The starting design is a nanobody that sits against a mostly helical, acidic surface of its target, the PTS lactose/cellobiose transporter subunit IIA from Faecalibacterium. All structures and outcomes here come from computation, and none from measurement.

Target sequence: MTEEQLQETITEIAFEIIANVGTARGMYIEAIQEAKAGNFDQAAQLLKDGKEAFVQGHHSHVDLLEWQGQGLTWKTNIYLMHAEDQLMAADAFETIATEFIEVHKELQELKAKL

Starting nanobody: QLQLVESGGGLVQAGGSMRLSCAASGTGDIKYMGWHRQAPGKQRELVARIRRELTIYDDSVKGRFTISRDNTKNTVYLQMNSLKVEDTAVYYCAASTFASGRGSISLYQYWGQGTQVTVSS

Folding the sequences together gives this model.
Amino acid sequence: MTEEQLQETITEIAFEIIANVGTARGMYIEAIQEAKAGNFDQAAQLLKDGKEAFVQGHHSHVDLLEWQGQGLTWKTNIYLMHAEDQLMAADAFETIATEFIEVHKELQELKAKL
Amino acid sequence: QLQLVESGGGLVQAGGSMRLSCAASGTGDIKYMGWHRQAPGKQRELVARIRRELTIYDDSVKGRFTISRDNTKNTVYLQMNSLKVEDTAVYYCAASTFASGRGSISLYQYWGQGTQVTVSS
């Protein structure tokens, strides 16, 4: 594998991470909206589906770490940096969505007492 | 749409060697190919995967197994050396075309039927 082929492959993986964790982030945000609408079963399903998409991006991230540990090197570029920032953002939104779903459940219970 | 066909399994004595092959046919841009295994009563686990010439191995097989790929034939190989009784399992070939994140939530979309590898003491 040439250095150019390695660099191209790493950049392809960066785009794949962005796509997968972007899907996860979108699903987490939609789960909050479903919980706000009272659709808690749909919110739970979206959270699960988002986590599956996130795991896809995380596997790619771990592969990059493994190959770097094997002694392979490549140039950092904006796409690799963006993949990492989107991965962290999606990870944070999983926690945020989980907490907001619980908040909306409690709000609905309180509204039912009024 | 891809079809995966494994070959090369069978019975081998501990300390021996065996080579598995998996040929992919059909349409699709294959990004990853790899091998997983499932021992009786256990979950299916990664053995090795390859993308171009980049490899990932499970720790239990590092130094003993080698994955390689012939892109001109869309064929992946698993050379298994220094086999142990605990390597006994059904070995599955897997492939990923890795579509955009919108349509794909699984790392592997295509699986072979599996081939039995039995290592006798």
């Amino acid at each position: 594998m040439t250095e150019e082929q390695l660099q191209e492959t790493i950049t392809e993986i960066a785009f794949e991470i962005i796509a997968n964790v972007g899907t996860a982030r979108g699903m987490y945000i939609e789960a909050i909206q479903e919980a706000k609408a009272g659709n808690f079963d749909q919110a739970a399903q979206l959270l699960k589906d988002g986590k599956e998409a996130f795991v896809q991006g995380h596997h790619s991230h771990v592969d990059l770490l493994e190959w770097q540990g094997q002694g392979l090197t490549w140039k950092t570029n904006i796409y690799l940096m963006h993949a990492e920032d989107q991965l962290m953002a999606a990870d944070a939104f999983e926690t945020i969505a989980t907490e907001f779903i619980e908040v909306h459940k409690e709000l609905q219970e309180l509204k039912a007492k009024l | 749409q891809l079809q995966l066909v494994e070959s090369g399994g069978g019975l081998v004595q501990a300390g021996g060697s065996m080579r598995l092959s998996c040929a992919a046919s059909g349409t699709g841009d294959i990004k990853y190919m790899g091998w997983h295994r499932q021992a009786p009563g256990k979950q299916r686990e990664l053995v090795a995967r390859i993308r171009r010439e980049l490899t990932i191995y499970d720790d239990s097989v590092k130094g003993r197994f080698t994955i390689s790929r012939d892109n001109t034939k869309n064929t992946v190989y698993l050379q298994m050396n220094s086999l142990k009784v605990e390597d006994t399992a059904v070995y599955y070939c897997a492939a990923s075309t890795f579509a955009s994140g919108r349509g794909s939530i699984s790392l592997y979309q295509y699986w072979g039927q599996g081939t039995q590898v039995t290592v006798s003491s």

Numbering runs sequentially along each chain, without an antibody scheme, and every edit is to the binder.

The CDR2 loop supplies much of the interface. Its Arg49 forms a salt bridge with target Asp63, its Arg51 pairs with target Glu12 and Glu16, and its Leu54 and Ile56 lie against target Trp67. From CDR1, Lys31 and Tyr32 reach target Glu12 and Asp63 respectively, while the CDR3 backbone hydrogen-bonds to target Gln56.

The first variant changes arginine 49 to tyrosine, arginine 51 to tyrosine, arginine 52 to methionine and threonine 55 to leucine. Beside those arginine salt bridges, Arg52 touches target Met1 and Thr9, and Thr55's backbone bonds to target Trp67 and Gln70. So if I introduce these edits, does predicted binding go down? Yes, it drops sharply, and no reliable pose emerges. Removing positive charge opposite an acidic surface is a likely cause.

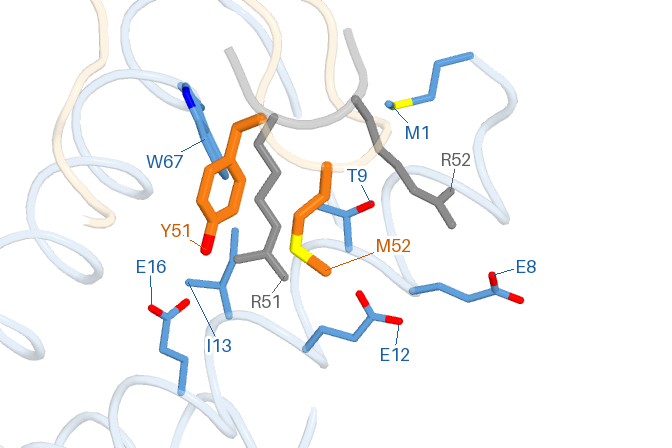
Arginine 51 to tyrosine and arginine 52 to methionine, with old side chains gray, new ones orange, and target residues, including Thr9, Glu12 and Glu16, blue. Each close-up shows one of several predicted models, with close polar atoms joined by dashes; the text counts only contacts that most of the models share.

Next come arginine 49 to histidine, glutamate 53 to leucine and phenylalanine 98 to asparagine, whose originals contact target Asp63, Met1 and Glu16 respectively. Is this variant predicted to bind worse than the start? Yes, far worse, and its placement is uncertain. Histidine, shorter and mostly neutral, may be unable to keep the salt bridge.

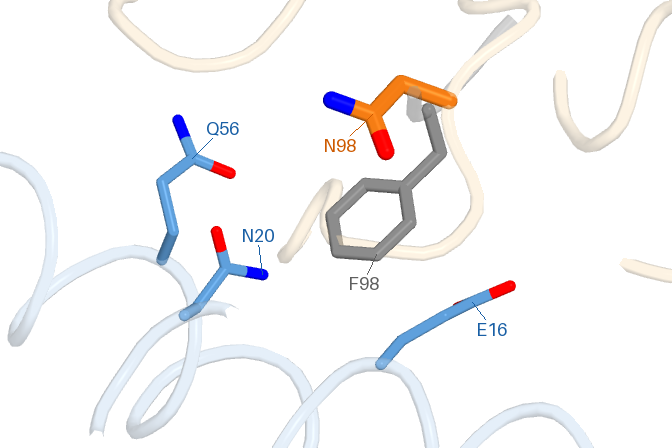
Phenylalanine 98 to asparagine, overlaid on the earlier pose near target Glu16 and Asn20.

Take arginine 52 to serine, glutamate 53 to aspartate, isoleucine 56 to tyrosine and serine 104 to leucine. Arg52 and Glu53 touch target Met1, Ile56 spans target Asp63, Glu66 and Trp67, and Ser104 has no steady partner. Do these edits undermine the modelled interface? Yes, they weaken it. Leu104 finds target Asn20 and Thr23, but Tyr56 keeps only Glu66, perhaps a poor trade.

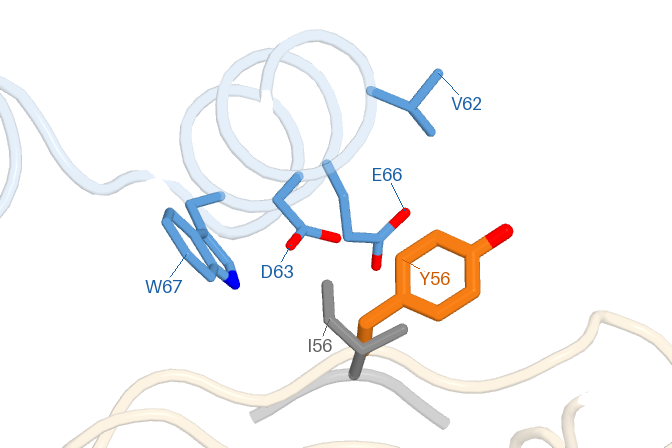
Isoleucine 56 to tyrosine beside target Asp63, Glu66 and Trp67.

Binder Ile56 has that same broad footing, Gly101 grazes target Thr23, and Ile105 rests on target Glu52. If I change isoleucine 56 to phenylalanine, glycine 101 to threonine and isoleucine 105 to leucine, does predicted binding go down? Yes, it drops. Phe56 retains only target Glu66, and Leu105 merely brushes the surface, so thinner packing may be responsible.

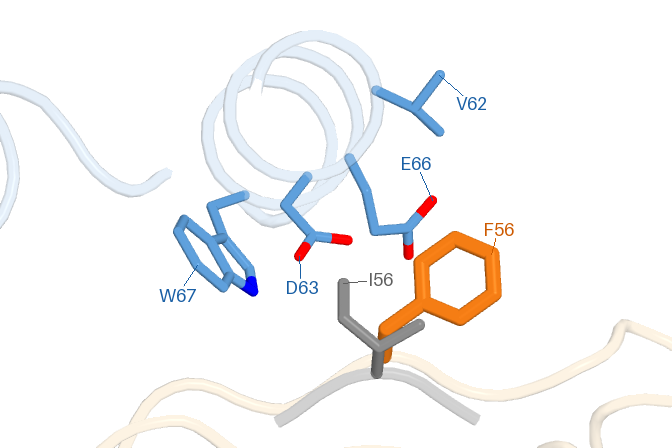
Isoleucine 56 to phenylalanine beside target Asp63, Glu66 and Trp67.

Now consider isoleucine 56 to lysine, phenylalanine 98 to valine and leucine 107 to histidine. Phe98 leans on target Glu16, and Leu107's backbone bonds to target Gln56. Is this variant a worse predicted binder than the start? Yes, worse. Lys56 pairs with target Asp63 and Glu66, but binder Tyr32 and Lys62 lose their bonds to those acids. The new charge may simply displace existing partners.

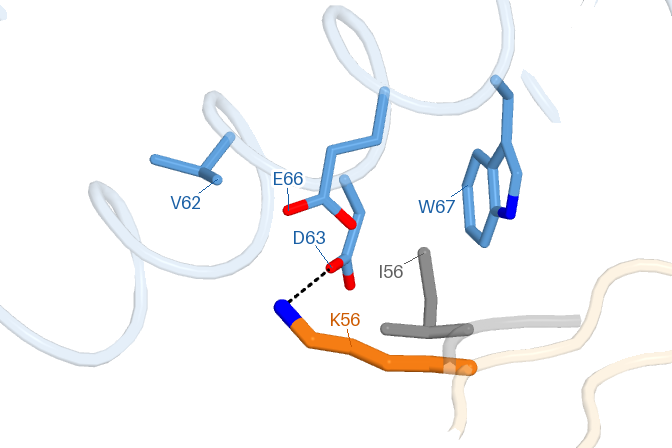
Isoleucine 56 to lysine near target Asp63 and Glu66.

Binder Arg51 pairs with target Glu12 and Glu16, Leu54 nestles among target Met1, Leu6 and Trp67, and Arg102 skims target Thr23. Does changing arginine 51 to asparagine, leucine 54 to valine and arginine 102 to asparagine undermine predicted binding? Yes, severely, leaving no dependable pose. Lost charge and a shorter hydrophobic side chain could both contribute.

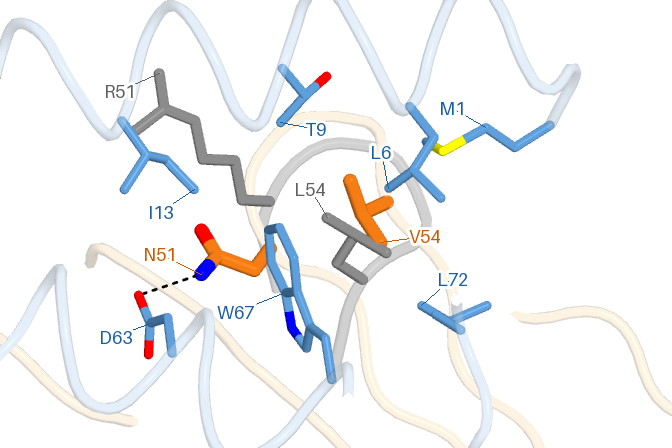
Leucine 54 to valine and arginine 51 to asparagine near target Leu6, Ile13 and Trp67.

Binder Tyr32 hydrogen-bonds to target Asp63, while Ser96 and Gly101 make little or no contact. If I change tyrosine 32 to arginine, serine 96 to glutamine and glycine 101 to threonine, does predicted binding go down? No, it goes up, and this becomes the best design so far. Arg32 forms a salt bridge with target Asp63 and contacts His59 and Ser60 nearby, while Gln96 hydrogen-bonds to target Gln56. The pose shifts, bringing binder Lys31 to target Glu16 and binder Arg51 to target Ser60 and Trp67. Added charge and reach plausibly help, though no edit is isolated.

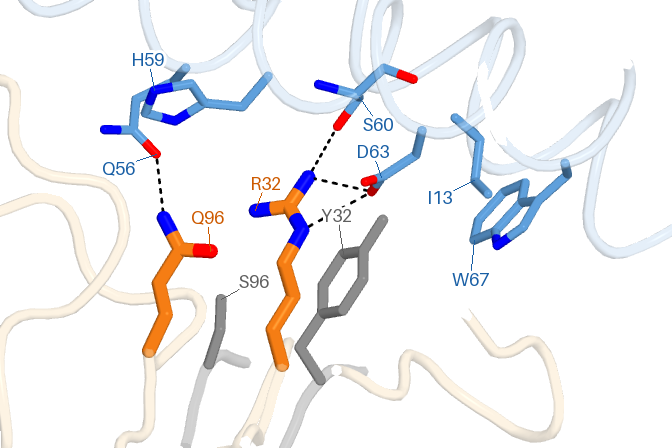
Tyrosine 32 to arginine and serine 96 to glutamine near target Gln56, His59 and Asp63.

On this new base come arginine 52 to tyrosine, isoleucine 56 to valine, tyrosine 57 to alanine and glycine 103 to leucine. Arg52 now pairs with target Glu12, Ile56 touches target Glu66 and Trp67, and the Tyr57 and Gly103 backbones bond to target Gln70 and Glu52. Is predicted binding worse than for the best design so far? Yes, much worse. Tyr52 and Leu103 find new packing, which apparently cannot repay the loss of the salt bridge and both backbone bonds.

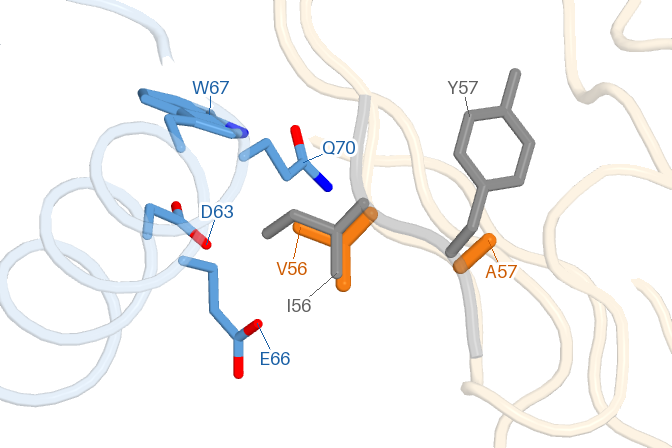
Isoleucine 56 to valine and tyrosine 57 to alanine near target Glu66, Trp67 and Gln70.

Binder Leu54 sits among target Met1, Leu6, Trp67 and Leu72. Does leucine 54 to glycine undermine the modelled interface? Yes, badly, and no convincing pose remains. This lone edit suggests that covering the hydrophobic patch matters, although glycine may also loosen the loop.

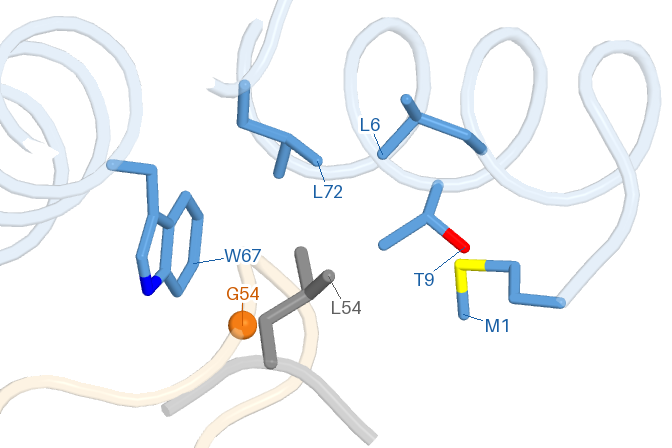
Leucine 54 to glycine, overlaid on the earlier pose near target Leu6, Trp67 and Leu72.

Binder Ile56 lies against target Glu66 and Trp67. If I introduce isoleucine 56 to phenylalanine alone, does predicted binding go down? No, it rises, and the edit is kept. The ring rests on target Glu66 and Gln70, binder Arg49 switches from target Asp63 to Glu66, and binder Arg32 gives up target Ser60. This edit appeared in a poorer variant earlier, so either its companions or the earlier pose may have masked the benefit.

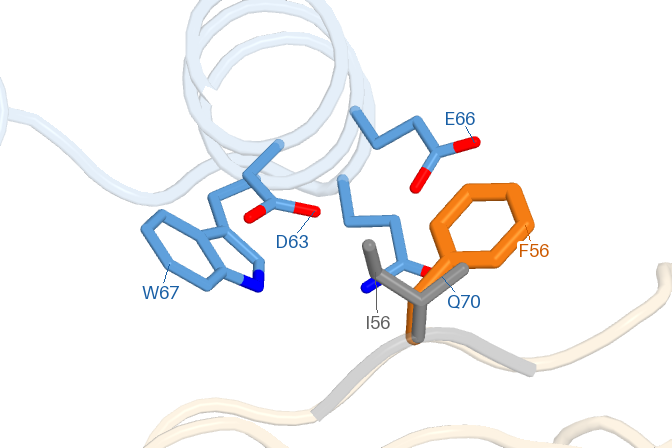
Isoleucine 56 to phenylalanine beside target Glu66, Trp67 and Gln70.

Try arginine 32 to lysine, arginine 52 to serine and leucine 107 to isoleucine. The arginines pair with target Asp63 and Glu12, and Leu107 touches target His59. Is this variant expected to bind worse than the best design so far? Yes, far worse, with no trustworthy placement. Lysine keeps the charge, so arginine's reach might matter, but there are no contacts to confirm that.

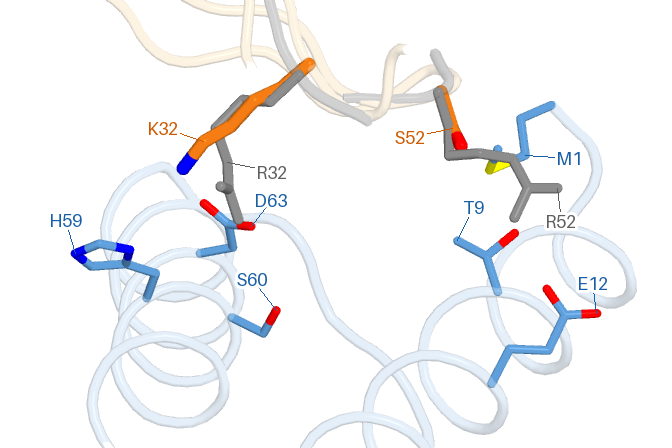
Arginine 32 to lysine and arginine 52 to serine, overlaid on the earlier pose near target Glu12 and Asp63.

Binder Ser100 has no steady contact with the target. Does serine 100 to arginine undermine predicted binding? No, it keeps pace, though it is not carried forward. Arg100 lies along target Glu52, Ala53 and Gln56, and binder Arg102 gains a salt bridge with target Asp49. Extra contacts evidently need not improve a design.

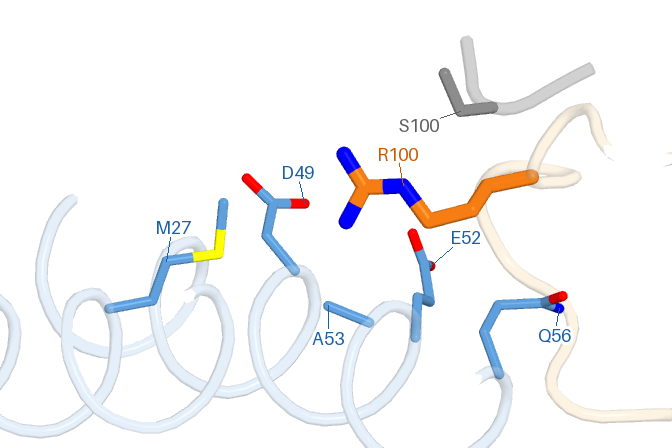
Serine 100 to arginine near target Glu52, Ala53 and Gln56.

Binder Arg32 pairs with target Asp63, Phe56 covers target Glu66 and Gln70, Ile105 meets target Val55, and Ser106 grazes target His59. If I change arginine 32 to phenylalanine, phenylalanine 56 to tryptophan, isoleucine 105 to threonine and serine 106 to histidine, does predicted binding go down? Yes, steeply. The pose shifts, Phe32 makes only glancing contacts, Trp56 loses Gln70, and the edited CDR3 residues meet target Thr23. Losing Arg32's salt bridge probably contributes.

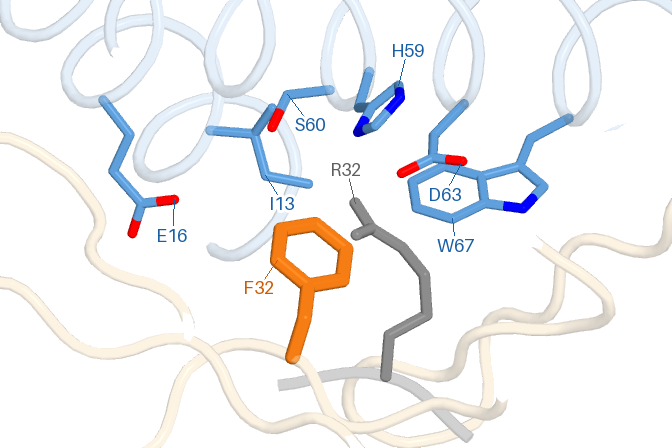
Arginine 32 to phenylalanine near target His59, Ser60 and Asp63.

With binder Phe56 still on target Glu66 and Gln70, is the phenylalanine 56 to tyrosine variant a worse predicted binder than the best design so far? No, they're comparable, and phenylalanine stays. Tyrosine touches the same residues, suggesting that its hydroxyl adds little.

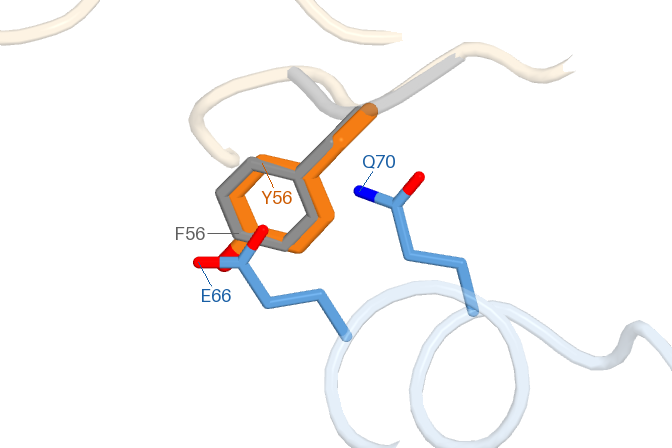
Phenylalanine 56 to tyrosine beside target Glu66 and Gln70.

Consider arginine 52 to serine, threonine 55 to proline, phenylalanine 98 to serine and isoleucine 105 to leucine. Arg52 pairs with target Glu12, Thr55's backbone bonds to target Gln70, Phe98 has no steady partner, and Ile105 touches target Val55. Do these edits undermine the modelled interface? No, they build on it, and all are kept. Leu105 spreads across target Lys51, Glu52 and Val55, and binder Arg32 gains a hydrogen bond to target His59's backbone. These gains may outweigh the bonds lost at binder positions 52 and 55, but the credit cannot be divided.

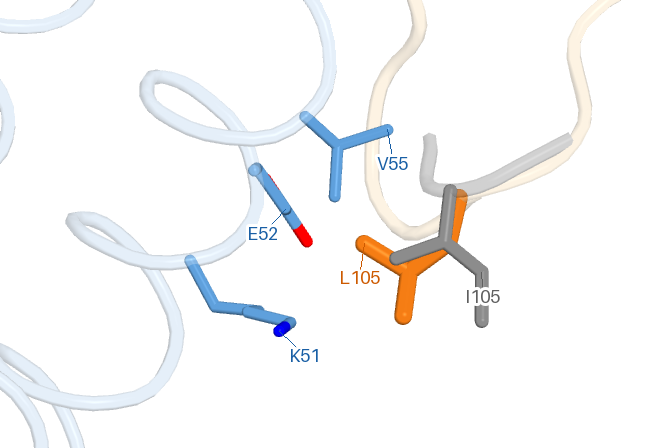
Isoleucine 105 to leucine beside target Lys51, Glu52 and Val55.

Binder Arg51 now bridges target Glu16 and Asp63, Ser52 skims target Met1 and Thr9, and Phe56 and Leu105 pack as just described. If I change arginine 51 to asparagine, serine 52 to tyrosine, phenylalanine 56 to arginine and leucine 105 to histidine, does predicted binding go down? Yes, a long way. In a different pose, Arg56 takes over Arg51's site, and His105 lands on target Glu16. Filling that acidic site from another position seems to cost the surrounding fit.

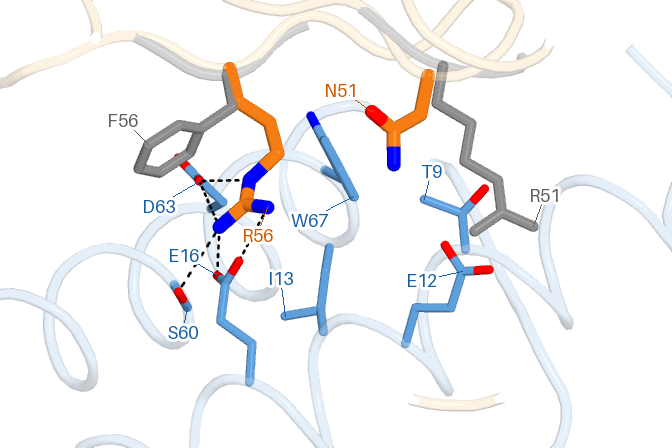
Phenylalanine 56 to arginine and arginine 51 to asparagine near target Glu16 and Asp63, with the old binder overlaid on the new pose.

Take glutamate 53 to alanine, leucine 54 to glycine and leucine 107 to asparagine. Glu53 brushes target Met1, Leu54 covers the hydrophobic patch, and Leu107 rests on target His59. Is this variant predicted to bind worse than the best design so far? Yes, far worse, with no settled pose. Glycine at 54 did this alone before, making it the leading suspect.

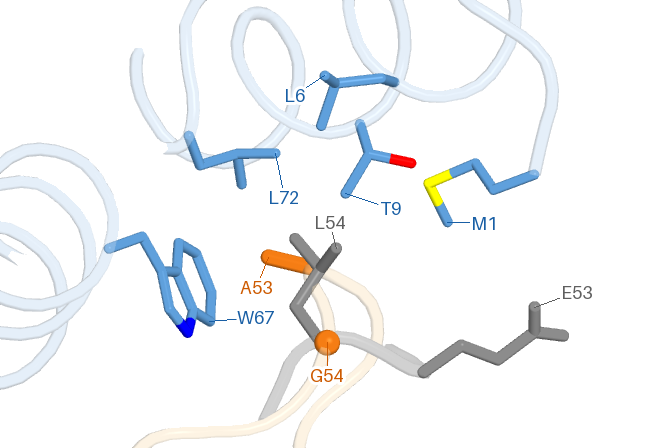
Leucine 54 to glycine and glutamate 53 to alanine, overlaid on the earlier pose near target Met1, Leu6 and Trp67.

Binder Arg32 holds target His59 and Asp63, Phe56 meets target Glu66 and Gln70, and Ser104 grazes target Glu52. Does changing arginine 32 to tyrosine, phenylalanine 56 to tyrosine and serine 104 to leucine undermine predicted binding? Yes, greatly. Tyr32 hydrogen-bonds to target Ser60 and Asp63, but the pose shifts and binder Arg51 loses its bonds to both. Since Tyr56 was tolerated alone and Leu104 hardly touches the target, position 32 is the likeliest cause.

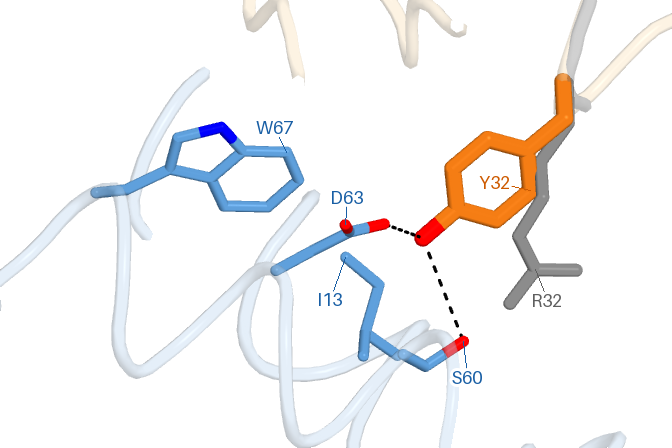
Arginine 32 to tyrosine near target Ser60 and Asp63, with the old binder overlaid on the new pose.

Binder Lys31 pairs with target Glu16 and Gln96 bonds to target Gln56, while Thr101 and Arg102 make little or no contact. If I change lysine 31 to isoleucine, glutamine 96 to asparagine, threonine 101 to serine and arginine 102 to glycine, does predicted binding go down? Yes, it falls heavily. Both polar links disappear, probably because isoleucine lacks the charge and asparagine the reach.

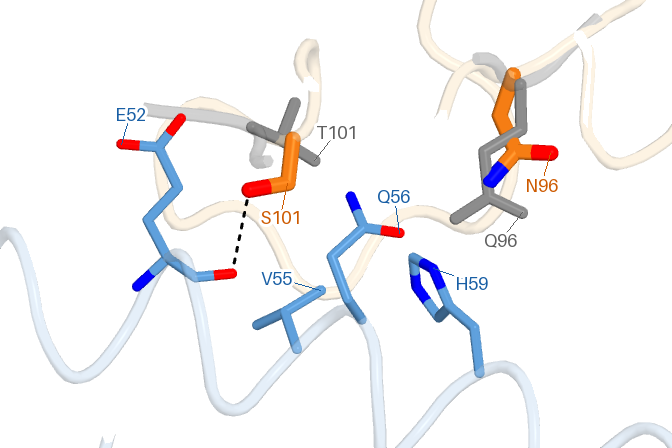
Threonine 101 to serine and glutamine 96 to asparagine near target Gln56 and His59, with the old binder overlaid on the new pose.

The best design overall, predicted to bind far better than the start, carries Arg32, Ser52, Pro55, Phe56, Gln96, Ser98, Thr101 and Leu105, and its interface is modelled with confidence.

Final sequence: QLQLVESGGGLVQAGGSMRLSCAASGTGDIKRMGWHRQAPGKQRELVARIRSELPFYDDSVKGRFTISRDNTKNTVYLQMNSLKVEDTAVYYCAAQTSASTRGSLSLYQYWGQGTQVTVSS

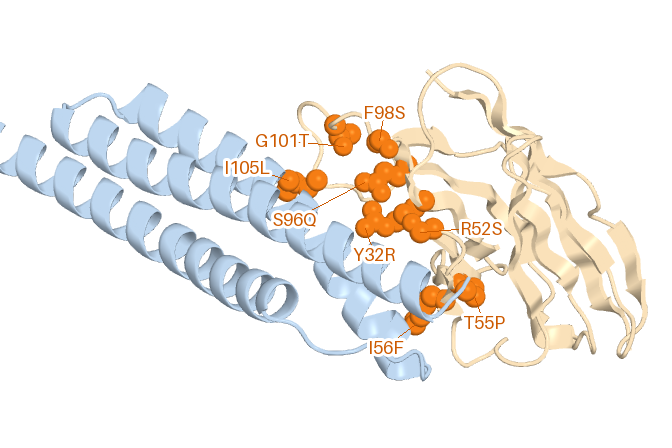
The final complex, with the target pale blue, the binder pale orange, and side chains that differ from the start as orange spheres.

Against this target, the predictions favor long, positively charged side chains facing its acids: binder Lys31 at target Glu16, Arg32 at target Asp63, Arg49 at target Glu66, and Arg51 between target Glu16 and Asp63. Every variant replacing one of these fares far worse, though always alongside other edits. Placement seems to matter, since an extra arginine at binder position 100 brings no gain.

The clearest evidence concerns packing. The predictions favor leucine at binder position 54, against target Leu6, Trp67 and Leu72, and, in the final pose, phenylalanine or tyrosine at 56, against target Glu66 and Gln70. With less certainty, they favor glutamine at 96 to reach target Gln56 and leucine at 105 beside target Val55. They argue against stripping the side chain from 54, trading the central arginines for neutral residues, or disturbing the backbone hydrogen bonds of binder Tyr57 and Gly103.